User: How can an antibody grip a site made largely of loops, where charges, amides and exposed backbone lie beside hydrophobic side chains? The target is macrophage migration inhibitory factor (MIF) from Actinobacillus.

MIF sequence: MPFLFLKTNVAISPEQEVKLKTAFGKAIALVPNKSEAVLMMELQDNARMWLRGSQPPMAFIKLSLFANPQHLGYPELTAMLTQQVAEILPILPENVYIQFDDIQAWGVNGFYLE

Starting antibody Fv: VH: QVQLVQSGAEVKKPGASVKVSCKASGYVFTSFGMNWMRQAPGQGLEWMGWILPRSGRTTYADKFQGRVTFTLDTSISTAYMELSRLRSDDTAVYYCARMNLDTFDLDYWGQGTLVTVSS VL: DVVMTQSPLSLPVTLGQPASISCRSSQSPRGSILGSYLHWYLQKPGQSPQLLIYLISYRESGVPDRFSGSGSGTDFTLKISRVEAEDVGVYYCMQFLNGRSTFGQGTKLEIK

Here is the predicted structure of the unmutated complex.
């Protein structure tokens, strides 16, 4: 049950939104046994953000992941998500931060996983 | 390469117990559920239950509640199924299979263990 | 417990022809809002079962695209667009609901 949250200070057009959704859906498969079929995502644009004391175009991505304690695929996913954001949005790779949260407990379909 | 290797065939008398092992390799053992199924000769698949590897929490199918116990030894990546008070209609091939904890499908299966219960 | 009912139980098919297998869950539609945890398995003669389709319609790696799954609510279908000799075996649907899995009875596909 991966959840991907992207926050950015630039505007995301409807066309860019579909491109991001499609690209991130392919990228999550770099984590073993994860796929777009179980991915939930939220995209938040036009946020009030600061980086290095200024406001360049930037993005913050947070991934919440279950059952991957060895962080398999995170280096590859870091590279892929950064590239996809830079290709689709007017954001330089150096202005993309990615956080990975290892979630110890999930609820899905009324079933508690630990 | 994911692999589940089960213990060998067993012959038991009615009233006895059997314990089948399932040794996992090629993946992080605690990241997947372990399920047990059986298949009587000429019959379909029957789910017996599963065990969550991290907590040890078990869920048993109602038909087997009170007769089956699932355990784990995470130090050797091995799951166990013990079925007690055996009857002749417990004669079956018993399978372990790992469950993806995101999609809840059974993507890799053991080779099966024939348990024969005869008087 | 959920009951999964497959139809037909026996399916003789001519090579190269389509095949269709249905699977129905007894679970109430209100309590079954995520029937998406529905999977299909093939057990070839003398082998362990293998995953074909997960989450109704997603093909497992290595499964040919002639296999497709569809459905919603309590009614699900596995289709084979053109049956090949290697498709012989018993097909099972399985639903995961509230921590419990239930298999259908199986559909034996054979070449006539």
């Amino acid at each position: 049950m991966p959840f991907l949250f992207l926050k950015t200070n630039v505007a995301i057009s409807p066309e860019q939104e579909v491109k991001l959704k499609t690209a991130f859906g392919k990228a999550i498969a770099l984590v073993p046994n994860k796929s777009e079929a179980v991915l939930m995502m939220e995209l938040q644009d036009n946020a009030r953000m600061w980086l290095r004391g200024s406001q360049p175009p930037m993005a913050f991505i947070k991934l919440s992941l279950f059952a991957n304690p060895q962080h398999l695929g995170y280096p590859e996913l870091t590279a892929m998500l950064t590239q996809q954001v830079a290709e689709i949005l007017p954001i330089l790779p150096e202005n993309v931060y990615i956080q990975f949260d290892d979630i110890q407990a999930w609820g899905v379909n009324g079933f508690y996983l630990e | 390469q994911v692999q589940l290797v089960q213990s060998g065939a067993e012959v038991k008398k009615p009233g006895a117990s059997v314990k089948v092992s399932c040794k996992a390799s090629g993946y992080v053992f605690t990241s997947f559920g372990m399920n047990w199924m059986r298949q009587a000769p000429g019959q379909g698949l029957e789910w017996m239950g599963w065990i969550l590897p991290r907590s040890g929490r078990t869920t048993y199918a109602d038909k087997f509640q009170g007769r089956v116990t699932f355990t784990l030894d995470t130090s050797i990546s091995t799951a166990y199924m013990e079925l007690s008070r055996l009857r002749s209609d417990d004669t079956a091939v018993y399978y372990c299979a790992r469950m993806n904890l995101d999609t809840f499908d059974l993507d890799y299966w053991g080779q099966g263990t024939l348990v024969t219960v005869s008087s | 417990d959920v009951v999964m009912t497959q139809s037909p139980l026996s399916l003789p098919v001519t090579l190269g022809q389509p095949a269709s297998i249905s699977c129905r869950s007894s679970q109430s539609p209100r309590g079954s809002i995520l029937g998406s945890y529905l999977h299909w398995y093939l057990q070839k003669p003398g082998q362990s079962p293998q995953l074909l389709i997960y989450l109704i319609s997603y093909r497992e790696s290595g499964v040919p695209d002639r296999f497709s799954g569809s459905g919603s609510g309590t009614d699900f279908t596995l289709k084979i667009s053109r049956v090949e000799a290697e498709d012989v075996g018993v097909y099972y649907c399985m639903q995961f609901l509230n921590g419990r899995s239930t298999f259908g009875q199986g559909t034996k596909l054979e070449i006539k």

Advisor: Polar groups need partners to replace the water they shed, while hydrophobic ones need a close fit. The structures here, and every judgement of stronger, weaker or unchanged binding, are computed rather than measured. Each mutant is compared with the template, the best design so far. Numbering is sequential along each chain, with antibody residues marked heavy or light.

User: Tell me if heavy p.Arg57Lys compromises binding.

Advisor: No, predicted binding is intact, and the template stays. In CDR-H2, heavy Arg57 forms a salt bridge with MIF Glu114 and a hydrogen bond to the backbone of MIF Tyr112. Lysine keeps the charge but only grazes both, suggesting that those bonds are dispensable.

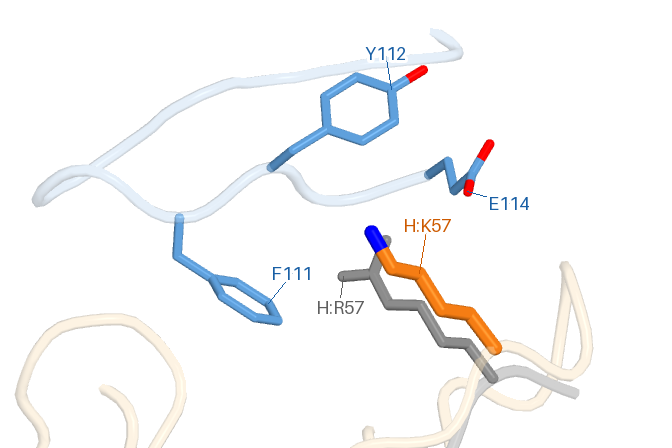
Heavy p.Arg57Lys, with the old side chain gray, the new one orange, and MIF Phe111, Tyr112 and Glu114 blue. Each close-up shows one of several predicted models, with close polar atoms joined by dashes; the text counts only contacts that most of the models share.

User: Should light p.Leu34Ile be considered a downgrade from the template?

Advisor: No, it is predicted to be a lateral move and is not kept. Neither isomer holds a contact with MIF from this CDR-L1 position. Elsewhere, heavy Val28 settles against MIF Pro69 without evident benefit.

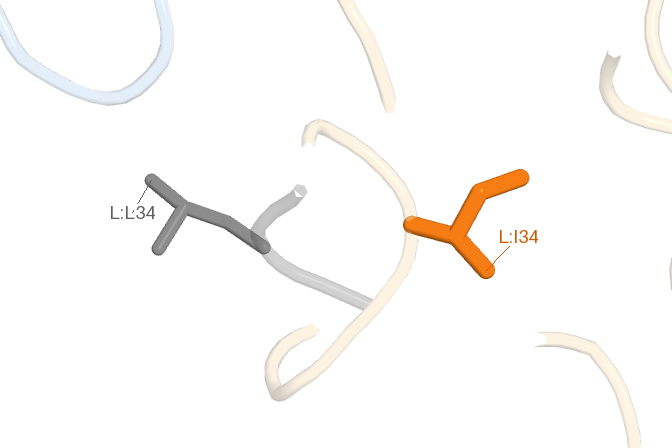
Light p.Leu34Ile, with the old binder overlaid on the new pose and no MIF residue close enough to draw.

User: What verdict would you give heavy p.Arg57Trp?

Advisor: Unfavourable; predicted binding goes down, so it is discarded. Tryptophan loses arginine's bonds to MIF Tyr112 and Glu114, and heavy Arg54 loses its hydrogen bond to MIF Gln104. Since lysine is tolerated without arginine's bonds, the likelier problem is ring bulk or the missing positive charge.

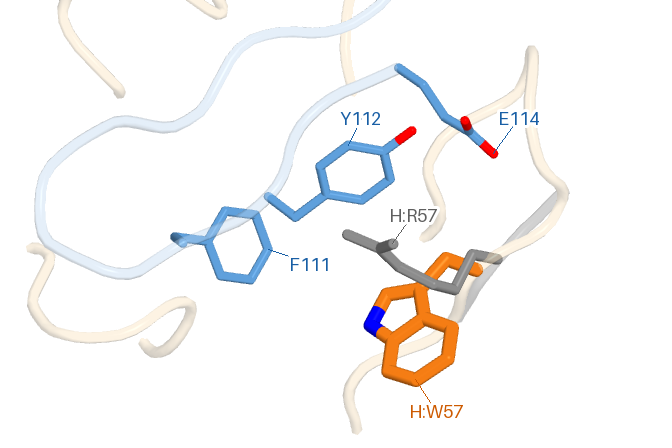
Heavy p.Arg57Trp beside MIF Phe111, Tyr112 and Glu114.

User: Describe the change in predicted affinity from heavy p.Ser31Gly/p.Leu52Asn/p.Pro53Val with light p.Tyr58Trp.

Advisor: Predicted affinity rises, and this becomes the template. Heavy Asn52 hydrogen-bonds to the backbone of MIF Glu114, whereas leucine merely brushes MIF Leu113. Light Trp58, a larger ring in CDR-L2, covers MIF Glu36 as well as Ala37. Heavy Gly31 gives up serine's bond to the MIF Ala67 backbone, and heavy position 53 has no lasting contact either way.

Nearby, heavy Arg54 trades its bond to MIF Gln104 for one to the Ile103 backbone and meets MIF Phe66. Heavy Phe104 reaches MIF Phe111, while heavy Arg57 loses its bond to MIF Tyr112. No single replacement can take the credit.

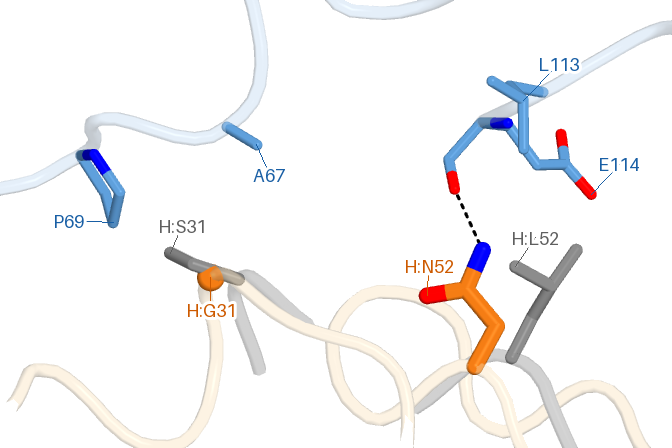
Heavy p.Ser31Gly/p.Leu52Asn with MIF Ala67, Pro69, Leu113 and Glu114.

User: Is binding impaired by light p.Ile33Thr?

Advisor: No, it is predicted to be preserved, and the template is unchanged. Isoleucine only skims MIF Asn109, so the smaller, more polar threonine probably gives up little by losing touch.

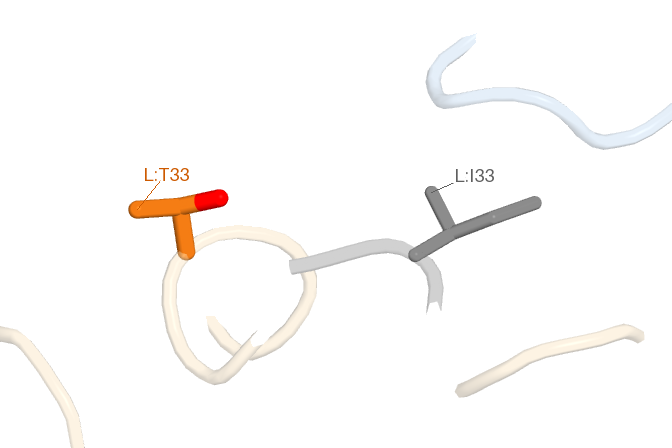
Light p.Ile33Thr, with the old binder overlaid on the new pose and no MIF residue within drawing range.

User: Can I order heavy p.Asp102Ile without worrying about losing binding?

Advisor: No, predicted binding drops sharply, and the template stands. In CDR-H3, heavy Asp102 nestles against MIF Met1, Lys34 and Val38, hydrogen-bonding to the Met1 backbone and pairing with the Lys34 charge. Isoleucine's side chain can form neither bond, a plausible cause, although the mutant's modelled placement is too uncertain to describe.

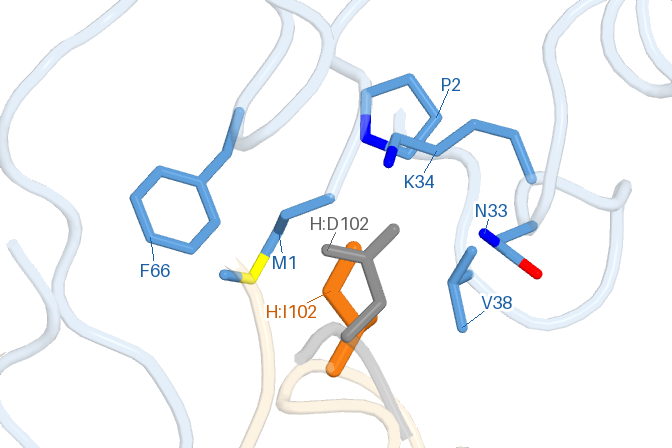
Heavy p.Asp102Ile among MIF Met1, Pro2, Asn33, Lys34, Val38 and Phe66.

User: Tell me if heavy p.Phe32Gln/p.Leu101Val/p.Phe104Leu with light p.Gly35Gln compromises binding.

Advisor: Yes, predicted binding is compromised, and none is kept. Heavy Phe104 spans MIF Val108, Phe111 and Leu113, whereas leucine just reaches Leu113. Heavy Gln32 sits more loosely against MIF Asn33 than phenylalanine, heavy Val101 still rests on MIF Phe66, and light position 35 stays marginal. Heavy Arg54 loses its hold on MIF Phe66, Ile103 and Glu114 but regains Gln104, and heavy Arg98 bonds to MIF Asn33. Uncovering the hydrophobic patch may be the main cost, but that replacement is not isolated.

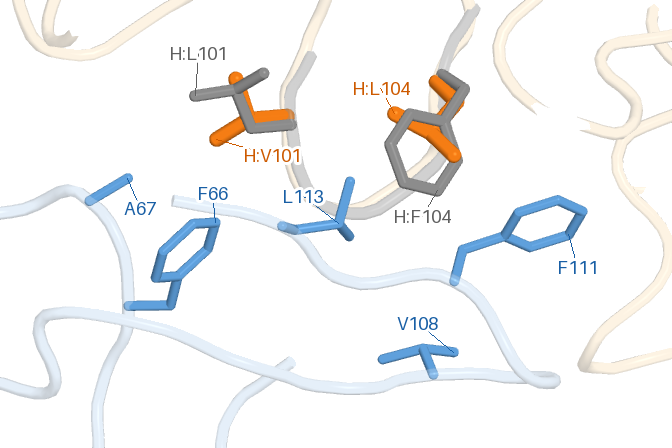
Heavy p.Leu101Val/p.Phe104Leu with MIF Phe66, Ala67, Val108, Phe111 and Leu113.

User: Is heavy p.Arg98Leu with light p.Tyr37Phe/p.Tyr54Ser/p.Gly99Tyr a downgrade?

Advisor: Yes, a predicted downgrade, so the template stays. Light Phe37 keeps MIF Asn109 and adds Phe111, while light Tyr99 leans on that same ring and bonds to the MIF Tyr112 backbone. Against this, faint contacts vanish from heavy Arg98 to MIF Asn33 and from light framework Tyr54 to MIF Ser35 and Ala37. Heavy Arg54 also shifts as in the previous mutant. The cause is unresolved, but added contacts evidently need not improve a design.

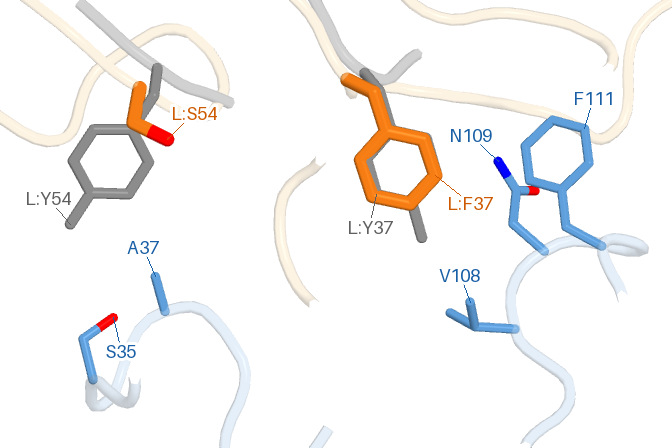
Light p.Tyr37Phe/p.Tyr54Ser with MIF Ser35, Ala37, Val108, Asn109 and Phe111.

User: What is your verdict on light p.Ser36Pro?

Advisor: Favourable; predicted binding goes up, making this the template. Neither residue steadily touches MIF, so contacts do not explain the gain. Proline restricts the backbone and may hold CDR-L1 in a useful shape.

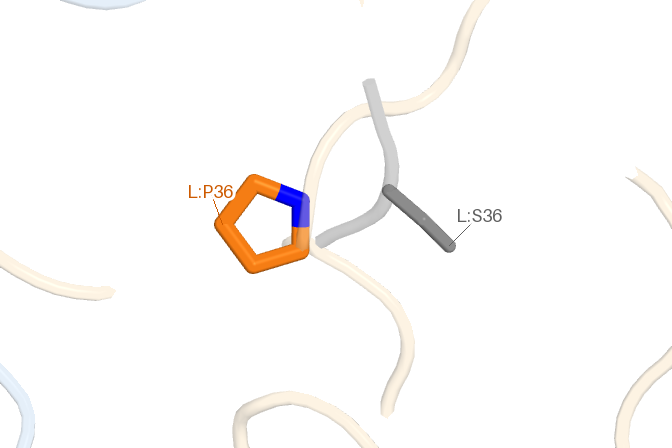
Light p.Ser36Pro, with no MIF residue near enough to show.

User: How does predicted affinity change with light p.Tyr37Lys?

Advisor: Predicted affinity falls steeply, so tyrosine stays. Its ring lies against MIF Asn109, whereas lysine only skirts MIF Val108 and Asn109. The light Gly35 backbone gains a bond to Asn109, but heavy Leu101 loses its packing against MIF Leu113. A flexible, charged chain seems a poor substitute for a flat ring beside this hydrophobic patch.

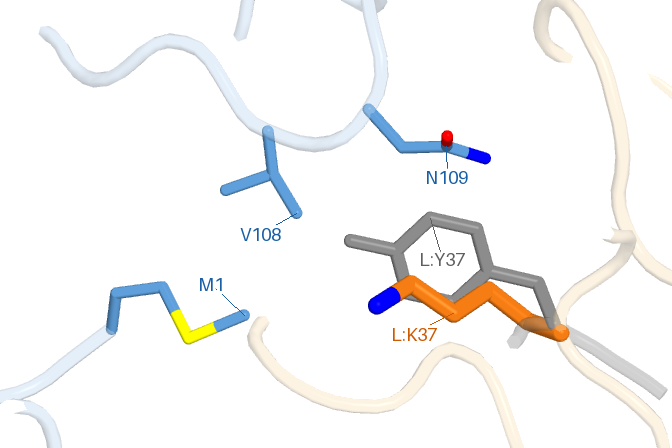
Light p.Tyr37Lys near MIF Met1, Val108 and Asn109.

User: Is binding impaired by light p.Asn98Asp?

Advisor: No, modelled binding is preserved, with no change of template. Amide and acid alike just brush MIF Phe111 from CDR-L3, so the new charge probably sits too far out to matter.

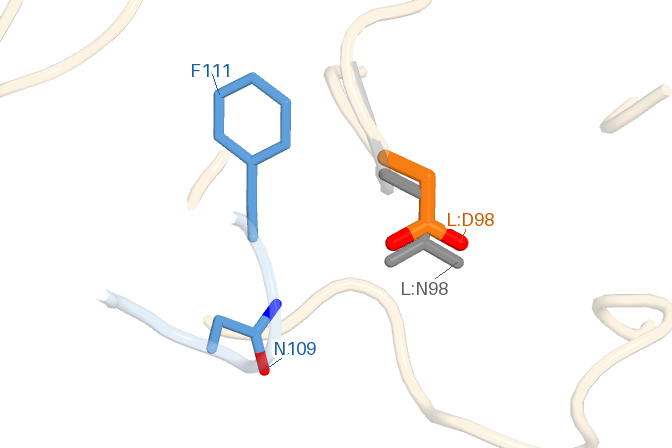
Light p.Asn98Asp near MIF Asn109 and Phe111.

User: Can I order heavy p.Val28Tyr without losing binding?

Advisor: Yes, binding is expected to hold steady, though the template keeps valine. In CDR-H1, valine rests against MIF Pro69 and Gln70, and tyrosine against Gln70 and Leu72. The bigger side chain appears to exchange one surface for a comparable one.

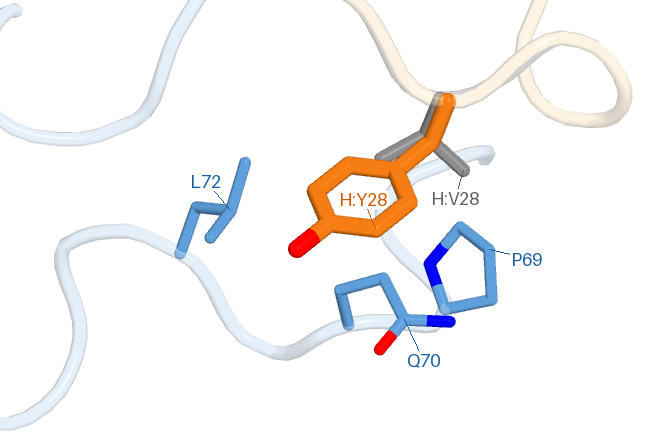
Heavy p.Val28Tyr with MIF Pro69, Gln70 and Leu72.

User: Tell me if heavy p.Phe32Asn compromises binding.

Advisor: It doesn't; it strengthens predicted binding and joins the template. Phenylalanine simply presses against MIF Asn33, while asparagine hydrogen-bonds to it, and heavy Asn100 now fits against it too. A short amide seems to suit this polar partner. The longer glutamine makes no such bond, though it appears only alongside other replacements.

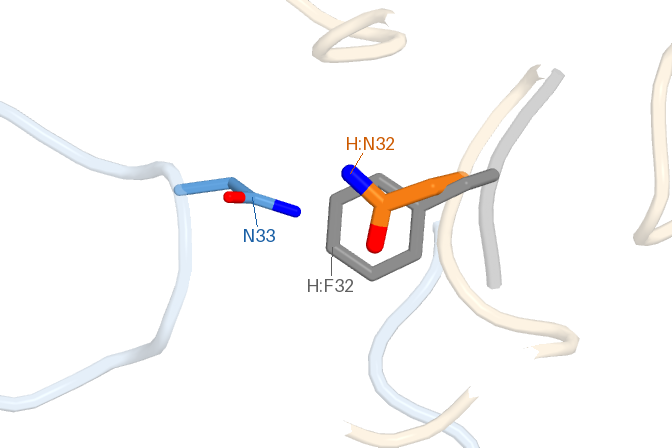
Heavy p.Phe32Asn beside MIF Asn33.

User: Should heavy p.Asp102Trp count as a downgrade?

Advisor: Yes, predicted binding weakens, and aspartate stays. Tryptophan retains contact with MIF Met1, Lys34 and Val38, adds Pro2, Leu65 and Phe66, and bonds to the Phe66 backbone. However, the salt bridge and the Met1 hydrogen bond disappear. Together with isoleucine's result, this suggests that hydrophobic bulk cannot replace the carboxylate.

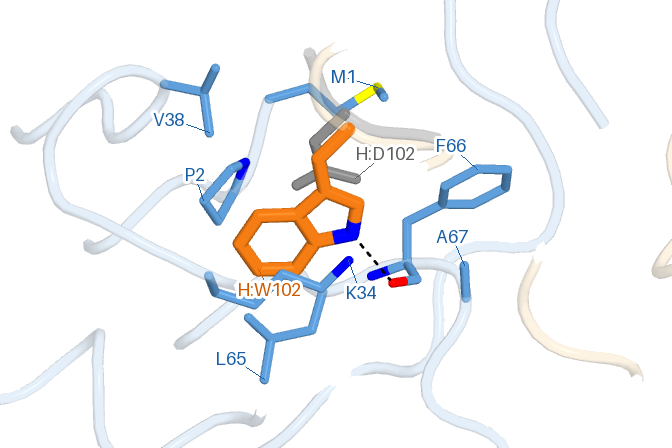
Heavy p.Asp102Trp among MIF Met1, Pro2, Lys34, Val38, Leu65 and Phe66.

User: What verdict would you give heavy p.Asn52Leu/p.Asp107His with light p.Ile33Ser/p.Gly35Leu?

Advisor: Strongly unfavourable; predicted binding goes far down, and all are discarded. Restoring heavy Leu52 removes the bond to the MIF Glu114 backbone. Heavy His107 loses a glancing contact with MIF Asn33, as both light replacements do with MIF Asn109. Heavy Arg54 also comes away from MIF Phe66 and Ala67, and heavy Leu101 from MIF Leu113. This fits a useful role for heavy Asn52 without proving it.

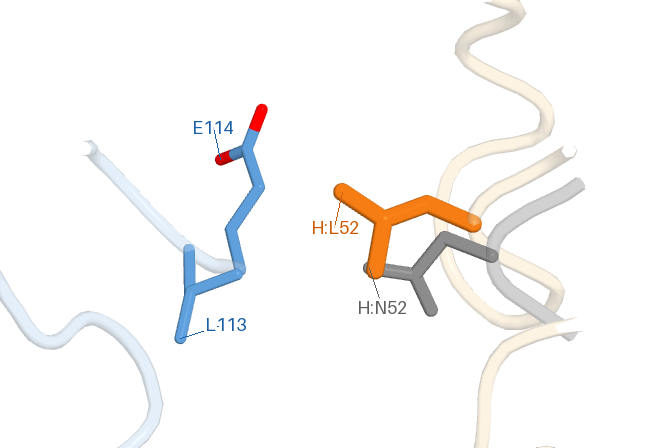
Heavy p.Asn52Leu beside MIF Leu113 and Glu114.

User: Describe the change in predicted affinity from heavy p.Asp107Glu.

Advisor: Predicted affinity holds steady, as does the template. Glutamate preserves the charge but drops the faint contact with MIF Asn33, and a bond from the light Leu34 backbone to MIF Asn109 also goes. Neither seems essential.

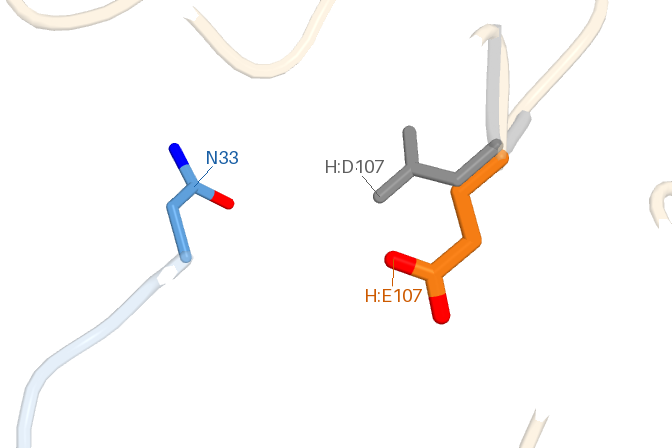
Heavy p.Asp107Glu near MIF Asn33.

User: Is binding impaired by heavy p.Val28Thr/p.Gly31Ser/p.Met34Ile with light p.Gly35Asn?

Advisor: No, predicted binding is preserved, and the template stays. Heavy Thr28 gains a hydrogen bond to MIF Gln70 but leaves Leu72, and heavy Ser31 restores the bond to the MIF Ala67 backbone. Heavy position 34 still lacks a steady contact. Light Asn35, like glycine, grazes MIF Asn109, which loses its bond to the light Leu34 backbone. Gains and losses may cancel, or the new bonds may merely replace those to water.

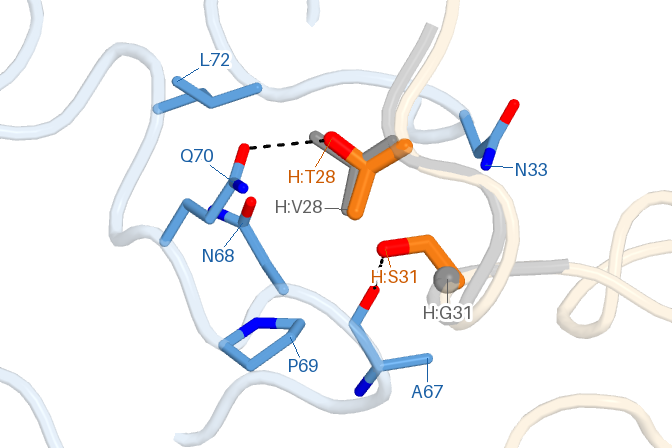
Heavy p.Val28Thr/p.Gly31Ser with MIF Asn33, Ala67, Pro69, Gln70 and Leu72.

User: Which design comes out best overall?

Advisor: The one carrying heavy p.Ser31Gly/p.Phe32Asn/p.Leu52Asn/p.Pro53Val and light p.Ser36Pro/p.Tyr58Trp. It is predicted to bind far better than the starting antibody, and its interface is modelled with confidence.

Its sequence: VH: QVQLVQSGAEVKKPGASVKVSCKASGYVFTGNGMNWMRQAPGQGLEWMGWINVRSGRTTYADKFQGRVTFTLDTSISTAYMELSRLRSDDTAVYYCARMNLDTFDLDYWGQGTLVTVSS VL: DVVMTQSPLSLPVTLGQPASISCRSSQSPRGSILGPYLHWYLQKPGQSPQLLIYLISWRESGVPDRFSGSGSGTDFTLKISRVEAEDVGVYYCMQFLNGRSTFGQGTKLEIK

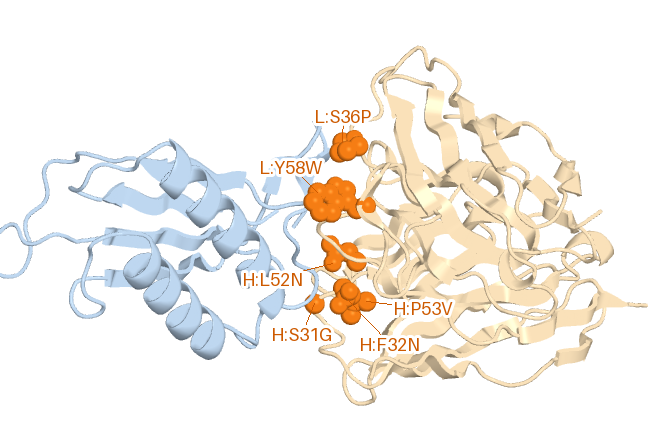
The whole final complex, with MIF pale blue, the antibody pale orange and side chains that differ from the start as orange spheres.

User: What does this target want from a binder?

Advisor: The predictions most clearly favour aspartate at heavy 102, facing MIF Met1 and Lys34, and a ring at light 37, against MIF Asn109. Single replacements also support a short amide at heavy 32 for MIF Asn33, and proline at light 36, perhaps for loop shape.

Less certainly, grouped replacements favour heavy Asn52 for the MIF Glu114 backbone, heavy Phe104 across MIF Val108, Phe111 and Leu113, and light Trp58 over MIF Glu36 and Ala37. In the modelled interface, heavy Arg54 and Leu101 cover MIF Phe66 and Ala67, while heavy Asn100 bonds to the MIF Asn33 backbone.

Heavy 28 and light 33, 34 and 98 tolerate the single replacements tried. The predictions argue against tryptophan in place of a positive side chain at heavy 57, lysine at light 37, and hydrophobic residues at heavy 102, even when they touch more of MIF.